# Designing a minibinder against a bacterial N-acetyltransferase domain-containing protein

The target is a bacterial N-acetyltransferase domain-containing protein.

Target sequence: MELTVRFDARDAAFDVRKRVFMDEQGYENEFDQIDDDPRCIHVTLYVDGEVAGCSRVFPEELERAAALDAPKSPACEFDEGIGASETYLLGRVAVLGEYRRRGLASEIVRASDDAARAAGARLVKLHAQECVRDLYAKMGYTQISDVDYEDEGQPHLWMAKRL

Starting minibinder: GEVVIDYRVPAEEIDSMDTSELYAAGVEAAMAEAGPSLAASNIEITFRDPVQLPDGDYVYRIRVRWRQ

Every structure and every effect on binding described here comes from computational prediction, and none has been measured.

## The strand pairing and the second helix

The first mutant, F47L, alters the binder's second strand, where Phe47 makes a backbone hydrogen bond with the target's Leu3 and rests against the same residue. The modelled interface deteriorates sharply, and the starting design stays. The mutant has no reliable docked position, so there are no new contacts to read. Leucine is still hydrophobic and has the same backbone groups, which suggests that the size or flat shape of the ring matters.

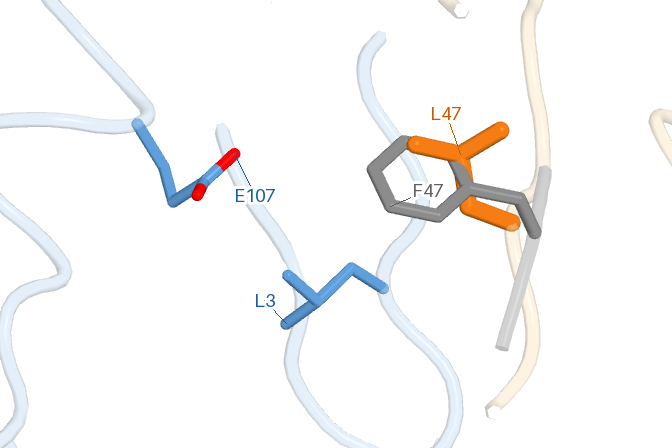
F47L beside the target's Leu3 and Glu107, with the old side chain in gray, the new one in orange and target residues in blue. These views use one predicted model apiece and draw its polar contacts as dashes; a bond that most other predictions lack is treated as absent in the text.

V27R lies in the binder's second helix, where Val27 has no steady contact with the target. The swap is predicted to strengthen binding greatly. Arg27 lies against the target's Phe7, Asp114 and Ala118 and forms a salt bridge with Asp114, while the binder's Thr19 stops packing against the target's Glu107. Arginine probably spans a gap that valine cannot, bringing a positive charge to an acidic side chain. This mutant becomes the best design so far, and V27R is carried forward.

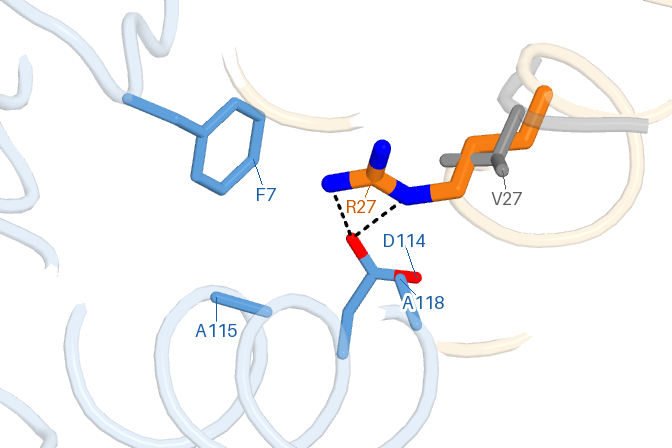
V27R with the target's Phe7, Asp114, Ala115 and Ala118.

## Side chains along the second strand

R48L replaces the binder's Arg48, which leans on the target's Glu2 and makes a salt bridge with it. Predicted binding weakens greatly, and the binder can no longer be placed with confidence. A likely reason is that leucine offers the glutamate no charged partner, leaving this end of the strand less secure.

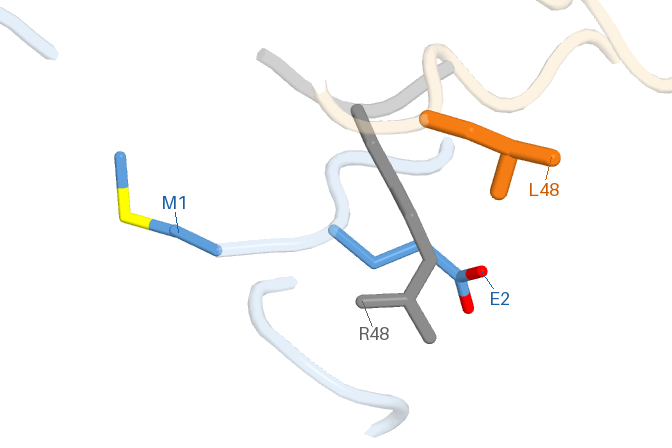
R48L laid onto the earlier design's pose, near the target's Met1 and Glu2.

T46Y changes the binder's Thr46, which touches the target's Glu2 and hydrogen bonds to its Thr4. The modelled interface deteriorates badly, leaving no trustworthy arrangement of the two chains. Threonine is branched close to the backbone, a shape that suits strands, and holds its hydroxyl at short range. Tyrosine's hydroxyl sits at the far end of a ring and probably cannot make the same bond.

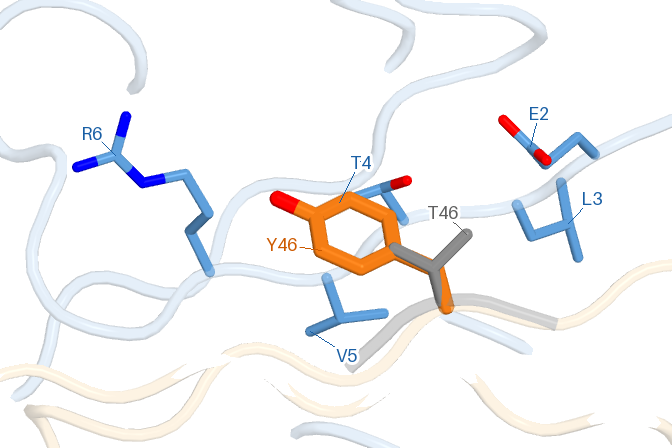
T46Y superimposed on the earlier design's pose, with the target's Glu2 through Arg6.

In E44R, the residue exchanged is the binder's Glu44, which lies across the target's Thr4 and Arg6. This swap is predicted to weaken binding severely, and no dependable complex emerges. Reversing the charge would put one arginine beside another, so repulsion from the target's Arg6 is a plausible cause.

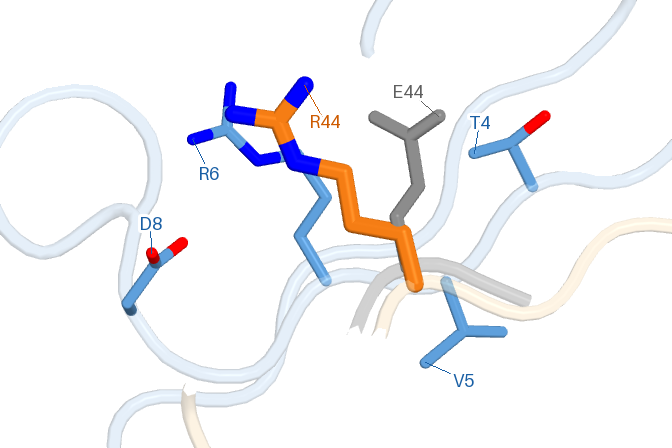
E44R laid onto the earlier design's pose, with the target's Thr4, Val5, Arg6 and Asp8.

F47A returns to the binder's Phe47, the partner of the target's Leu3. The modelled interface deteriorates greatly, and the binder's position becomes uncertain. Alanine leaves only a methyl group where the ring was, presumably too little to cover Leu3.

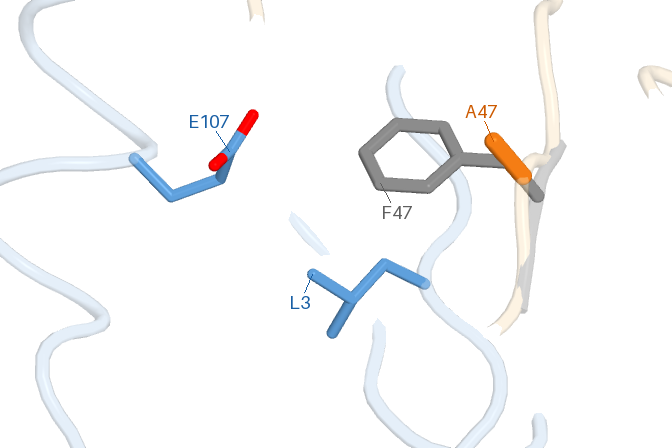
F47A superimposed on the earlier design's pose, beside the target's Leu3 and Glu107.

F47W puts tryptophan in place of the same phenylalanine, next to the target's Leu3. Predicted binding is essentially unchanged, so Phe47 stays. Trp47 keeps the backbone hydrogen bond and the packing with Leu3, and also reaches the target's Val5 and Glu107. The site seems to accept a larger aromatic ring, although the added contacts bring no evident gain.

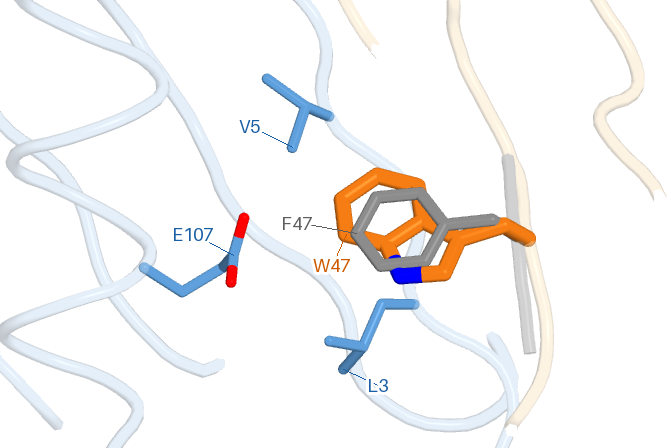
F47W with the target's Leu3, Val5 and Glu107.

## Around the target's helix

A40P falls in the loop before the binder's second strand, where Ala40 only grazes the target's Phe7 and Ala118. The modelled interface improves. Pro40 settles against Ala118, while the binder's Arg27 loses its contact with Phe7. Proline restricts the backbone, so it may hold the loop in a suitable shape as well as adding a small nonpolar contact. The best design so far now carries V27R+A40P.

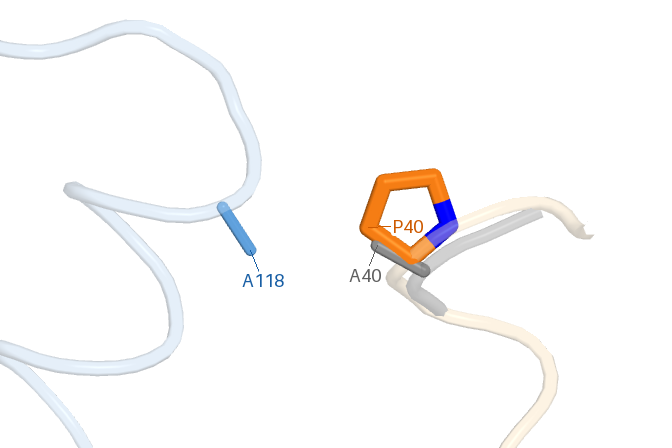
A40P next to the target's Ala118.

Y23M alters the binder's second helix. Tyr23 nestles among the target's Val5, Arg110, Ala111 and Asp114 and hydrogen bonds to its Glu107. The prediction is a large weakening of binding. Met23 still touches Arg110, Ala111 and Asp114, but loses Val5 and the hydrogen bond. Elsewhere, the binder's Ser41 and Ile43 come away from the target's Phe7, and the binder's Thr46 gains packing with the target's Thr4. A flexible chain probably fills this space less well than a rigid ring, with effects that spread across the interface.

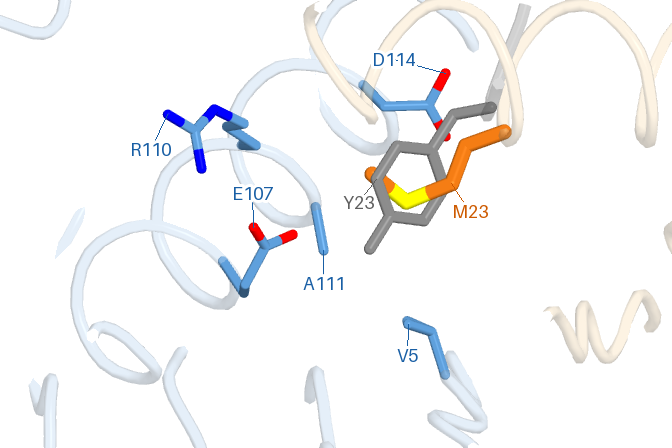
Y23M among the target's Val5, Glu107, Arg110, Ala111 and Asp114.

About a turn earlier in the binder's helix, S20D replaces Ser20, which just brushes the target's Arg110. The modelled interface deteriorates. Asp20 lies near the target's Arg110, Arg117 and Lys161, but makes only glancing contact and no salt bridge, while the binder's Asp49 gains a hydrogen bond to the backbone of the target's Met1. These contacts do not explain the loss, but the result shows that placing an acid near basic residues is no guarantee of a gain.

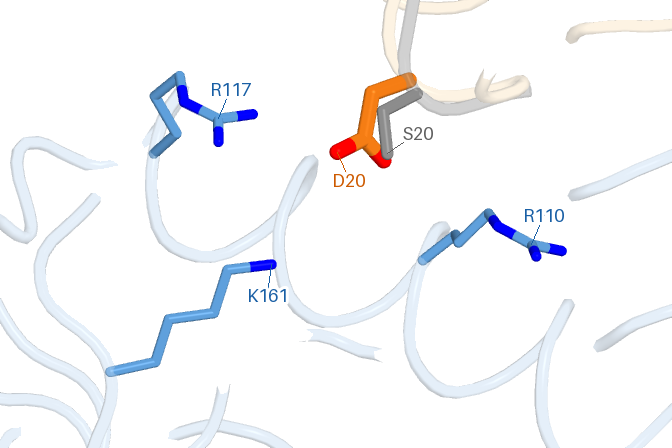
S20D with the target's Arg110, Arg117 and Lys161.

R27I exchanges the binder's Arg27, which now rests on the target's Asp114 and Ala118 and forms a salt bridge with Asp114. Binding is predicted to weaken greatly. Ile27 touches both residues but cannot make the salt bridge. The binder's Ile43 also loses the target's Phe7, while the binder's Glu44 gains a salt bridge with the target's Arg6. Since valine and isoleucine both fare much worse than arginine here, the charge pair is probably the main value of this position.

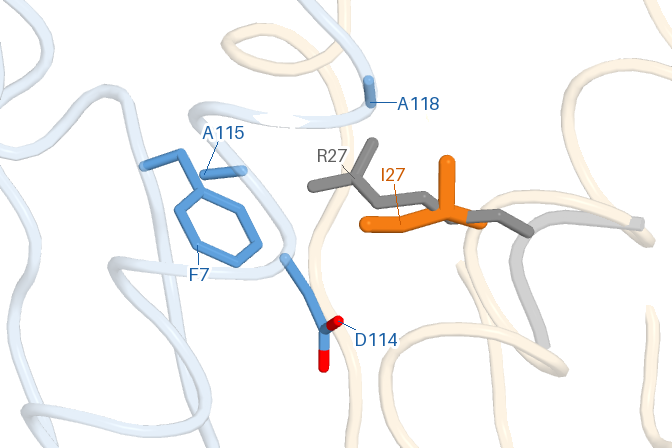
R27I with the target's Phe7, Asp114, Ala115 and Ala118.

## The strand and helix faces

F47M tries methionine in place of the binder's Phe47, whose ring lies on the target's Leu3. The modelled interface deteriorates. Met47 preserves the backbone hydrogen bond with Leu3, but the packing is gone. The loss is milder than those seen with leucine or alanine, perhaps because a long, adaptable side chain partly substitutes for a ring, although those mutants also lacked Pro40.

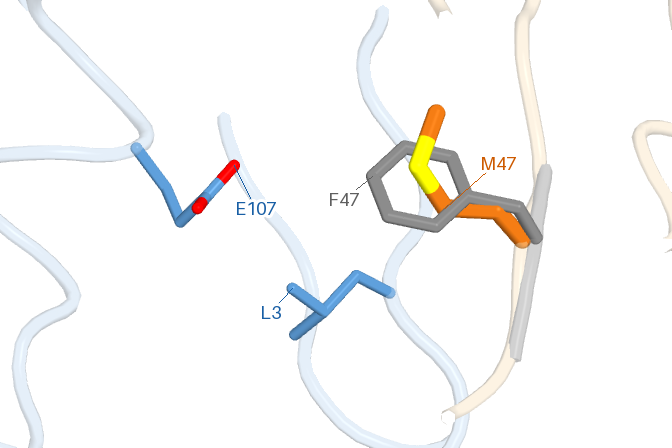
F47M beside the target's Leu3 and Glu107.

On the binder's second helix, A24R replaces Ala24, which has only marginal contact with the target's Asp114. Predicted binding stays about level, and the swap is not kept. Arg24 ends up near the like charge of the target's Arg117, and the binder's Asp49 gains a hydrogen bond to the backbone of the target's Met1. An arginine on this helix seems to help only where it can pair with an acid.

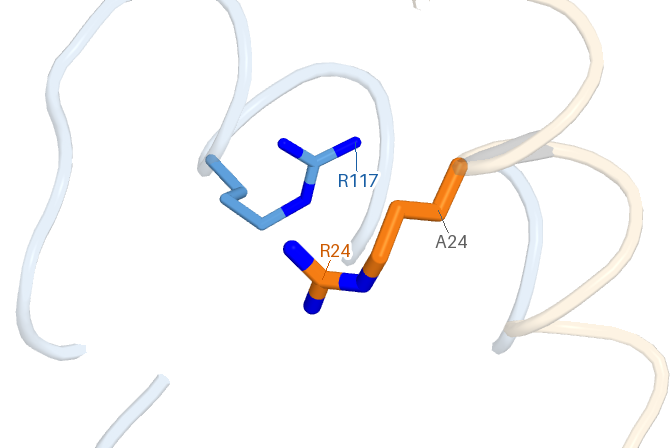
A24R near the target's Arg117.

F47A comes up again, now in the design containing Pro40, and removes the binder's ring from beside the target's Leu3. Once more the swap is predicted to weaken binding drastically, with no credible placement of the binder. The loop proline apparently cannot compensate for the missing ring.

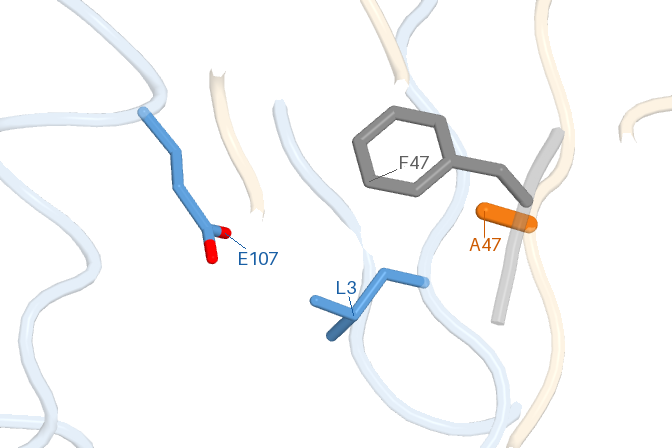
F47A with the target's Leu3 and Glu107.

T46M revisits the binder's Thr46, with its packing against the target's Glu2 and its hydrogen bond to the target's Thr4. The modelled interface deteriorates steeply, and the docking is too uncertain to interpret. Tyrosine and methionine differ chemically, but both are longer than threonine and lack its branching and its hydroxyl near the backbone. Any of these features could account for the preference.

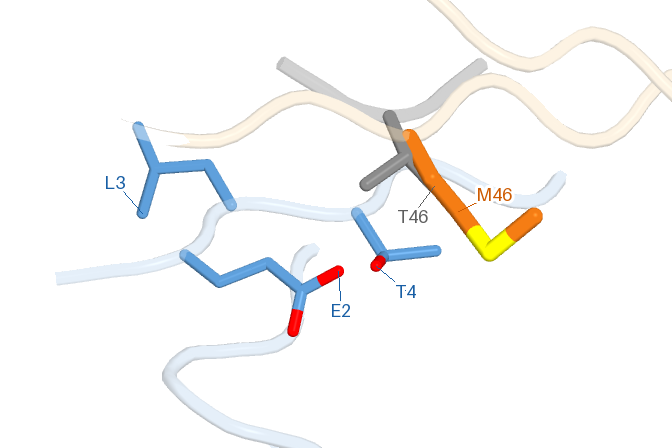
T46M opposite the target's Glu2, Leu3 and Thr4.

Y23F removes just the hydroxyl from the binder's Tyr23, which hydrogen bonds to the target's Glu107 and sits against its Val5, Arg110, Ala111 and Asp114. The modelled interface holds steady, and Tyr23 is retained. Phe23 keeps the same packing partners without the hydrogen bond. Set beside Y23M, this suggests that the ring does most of the work and that the hydroxyl is dispensable.

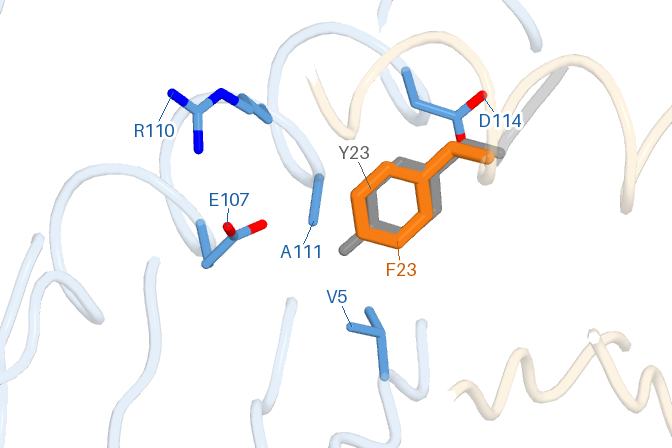
Y23F among the target's Val5, Glu107, Arg110, Ala111 and Asp114.

F47N introduces a polar amide where the binder's Phe47 meets the target's Leu3. A large weakening of binding is predicted, and the chains find no reliable fit. Asparagine is both smaller and more polar than phenylalanine, so it is probably a poor partner for a leucine side chain.

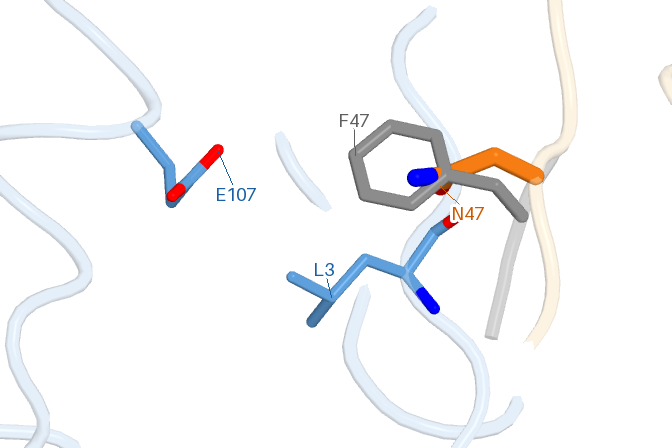
F47N beside the target's Leu3 and Glu107.

## The loop beside the target's Phe7

S41H changes the binder's Ser41, a loop residue in contact with the target's Phe7. Predicted binding is about the same, and the swap is not adopted. His41 touches the target's Phe7, Ile41, Ala115, Ala118 and Ala119 and hydrogen bonds to the backbone of Ala115. The binder's Tyr23 gains packing with the target's Glu107, but the binder's Pro40 loses its contact with Ala118. The neighboring loop residues may compete for the same surface, so that one contact is traded for another.

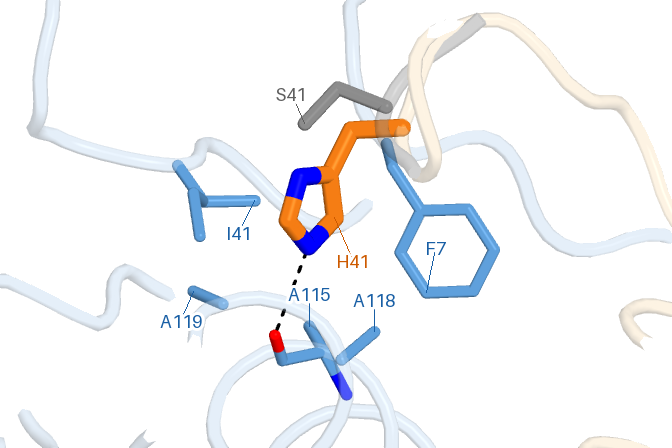
S41H with the target's Phe7, Ile41, Ala115, Ala118 and Ala119.

## The whole interface

The best design overall is V27R+A40P. Its complex is modelled with confidence, and it is predicted to bind much more strongly than the starting design.

Final sequence: GEVVIDYRVPAEEIDSMDTSELYAAGREAAMAEAGPSLAPSNIEITFRDPVQLPDGDYVYRIRVRWRQ

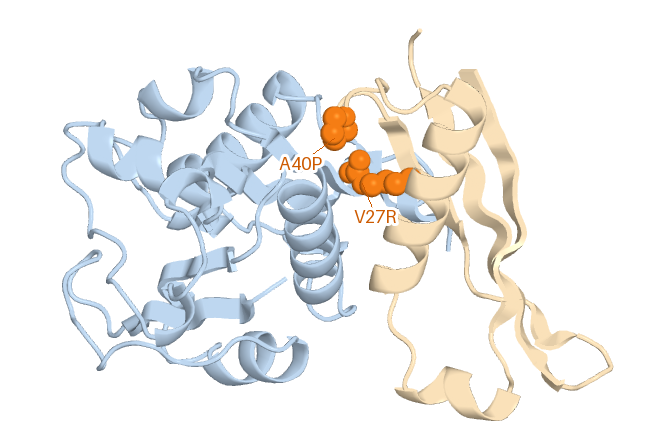
The final complex, with the target in pale blue, the binder in pale orange and the side chains of V27R+A40P as orange spheres.

The predictions favor a binder that pairs a strand with the target's first strand and lays a helix against the target's helix from Glu107 to Ala118. The binder's Ile45 and Phe47 supply backbone hydrogen bonds to the target's Val5 and Leu3, but the pairing appears to depend on side chains too. Binder position 47 needs an aromatic ring, either phenylalanine or tryptophan. Around it, the preferred residues are Glu44 beside the target's Arg6, the short Thr46 opposite the target's Thr4, and Arg48 paired with the target's Glu2.

On the binder's helix, the predictions favor tyrosine or phenylalanine at position 23 and an arginine at position 27 that reaches the target's Asp114. The binder's Asp18 and Thr19 add a salt bridge to the target's Arg110 and a hydrogen bond to its Glu107, though no swap tests their importance. In the binder's loop, proline is preferred to alanine at position 40, and position 41 accepts serine or histidine.

The binder swaps to avoid, by these predictions, are those that remove the ring at 23 or 47, put a long side chain at 46, reverse the charge at 44, place aspartate at 20, or trade the arginine at 27 or 48 for a hydrophobic residue. Extra contacts alone are a poor guide, since Trp47 and His41 each touch more of the target without improving predicted binding.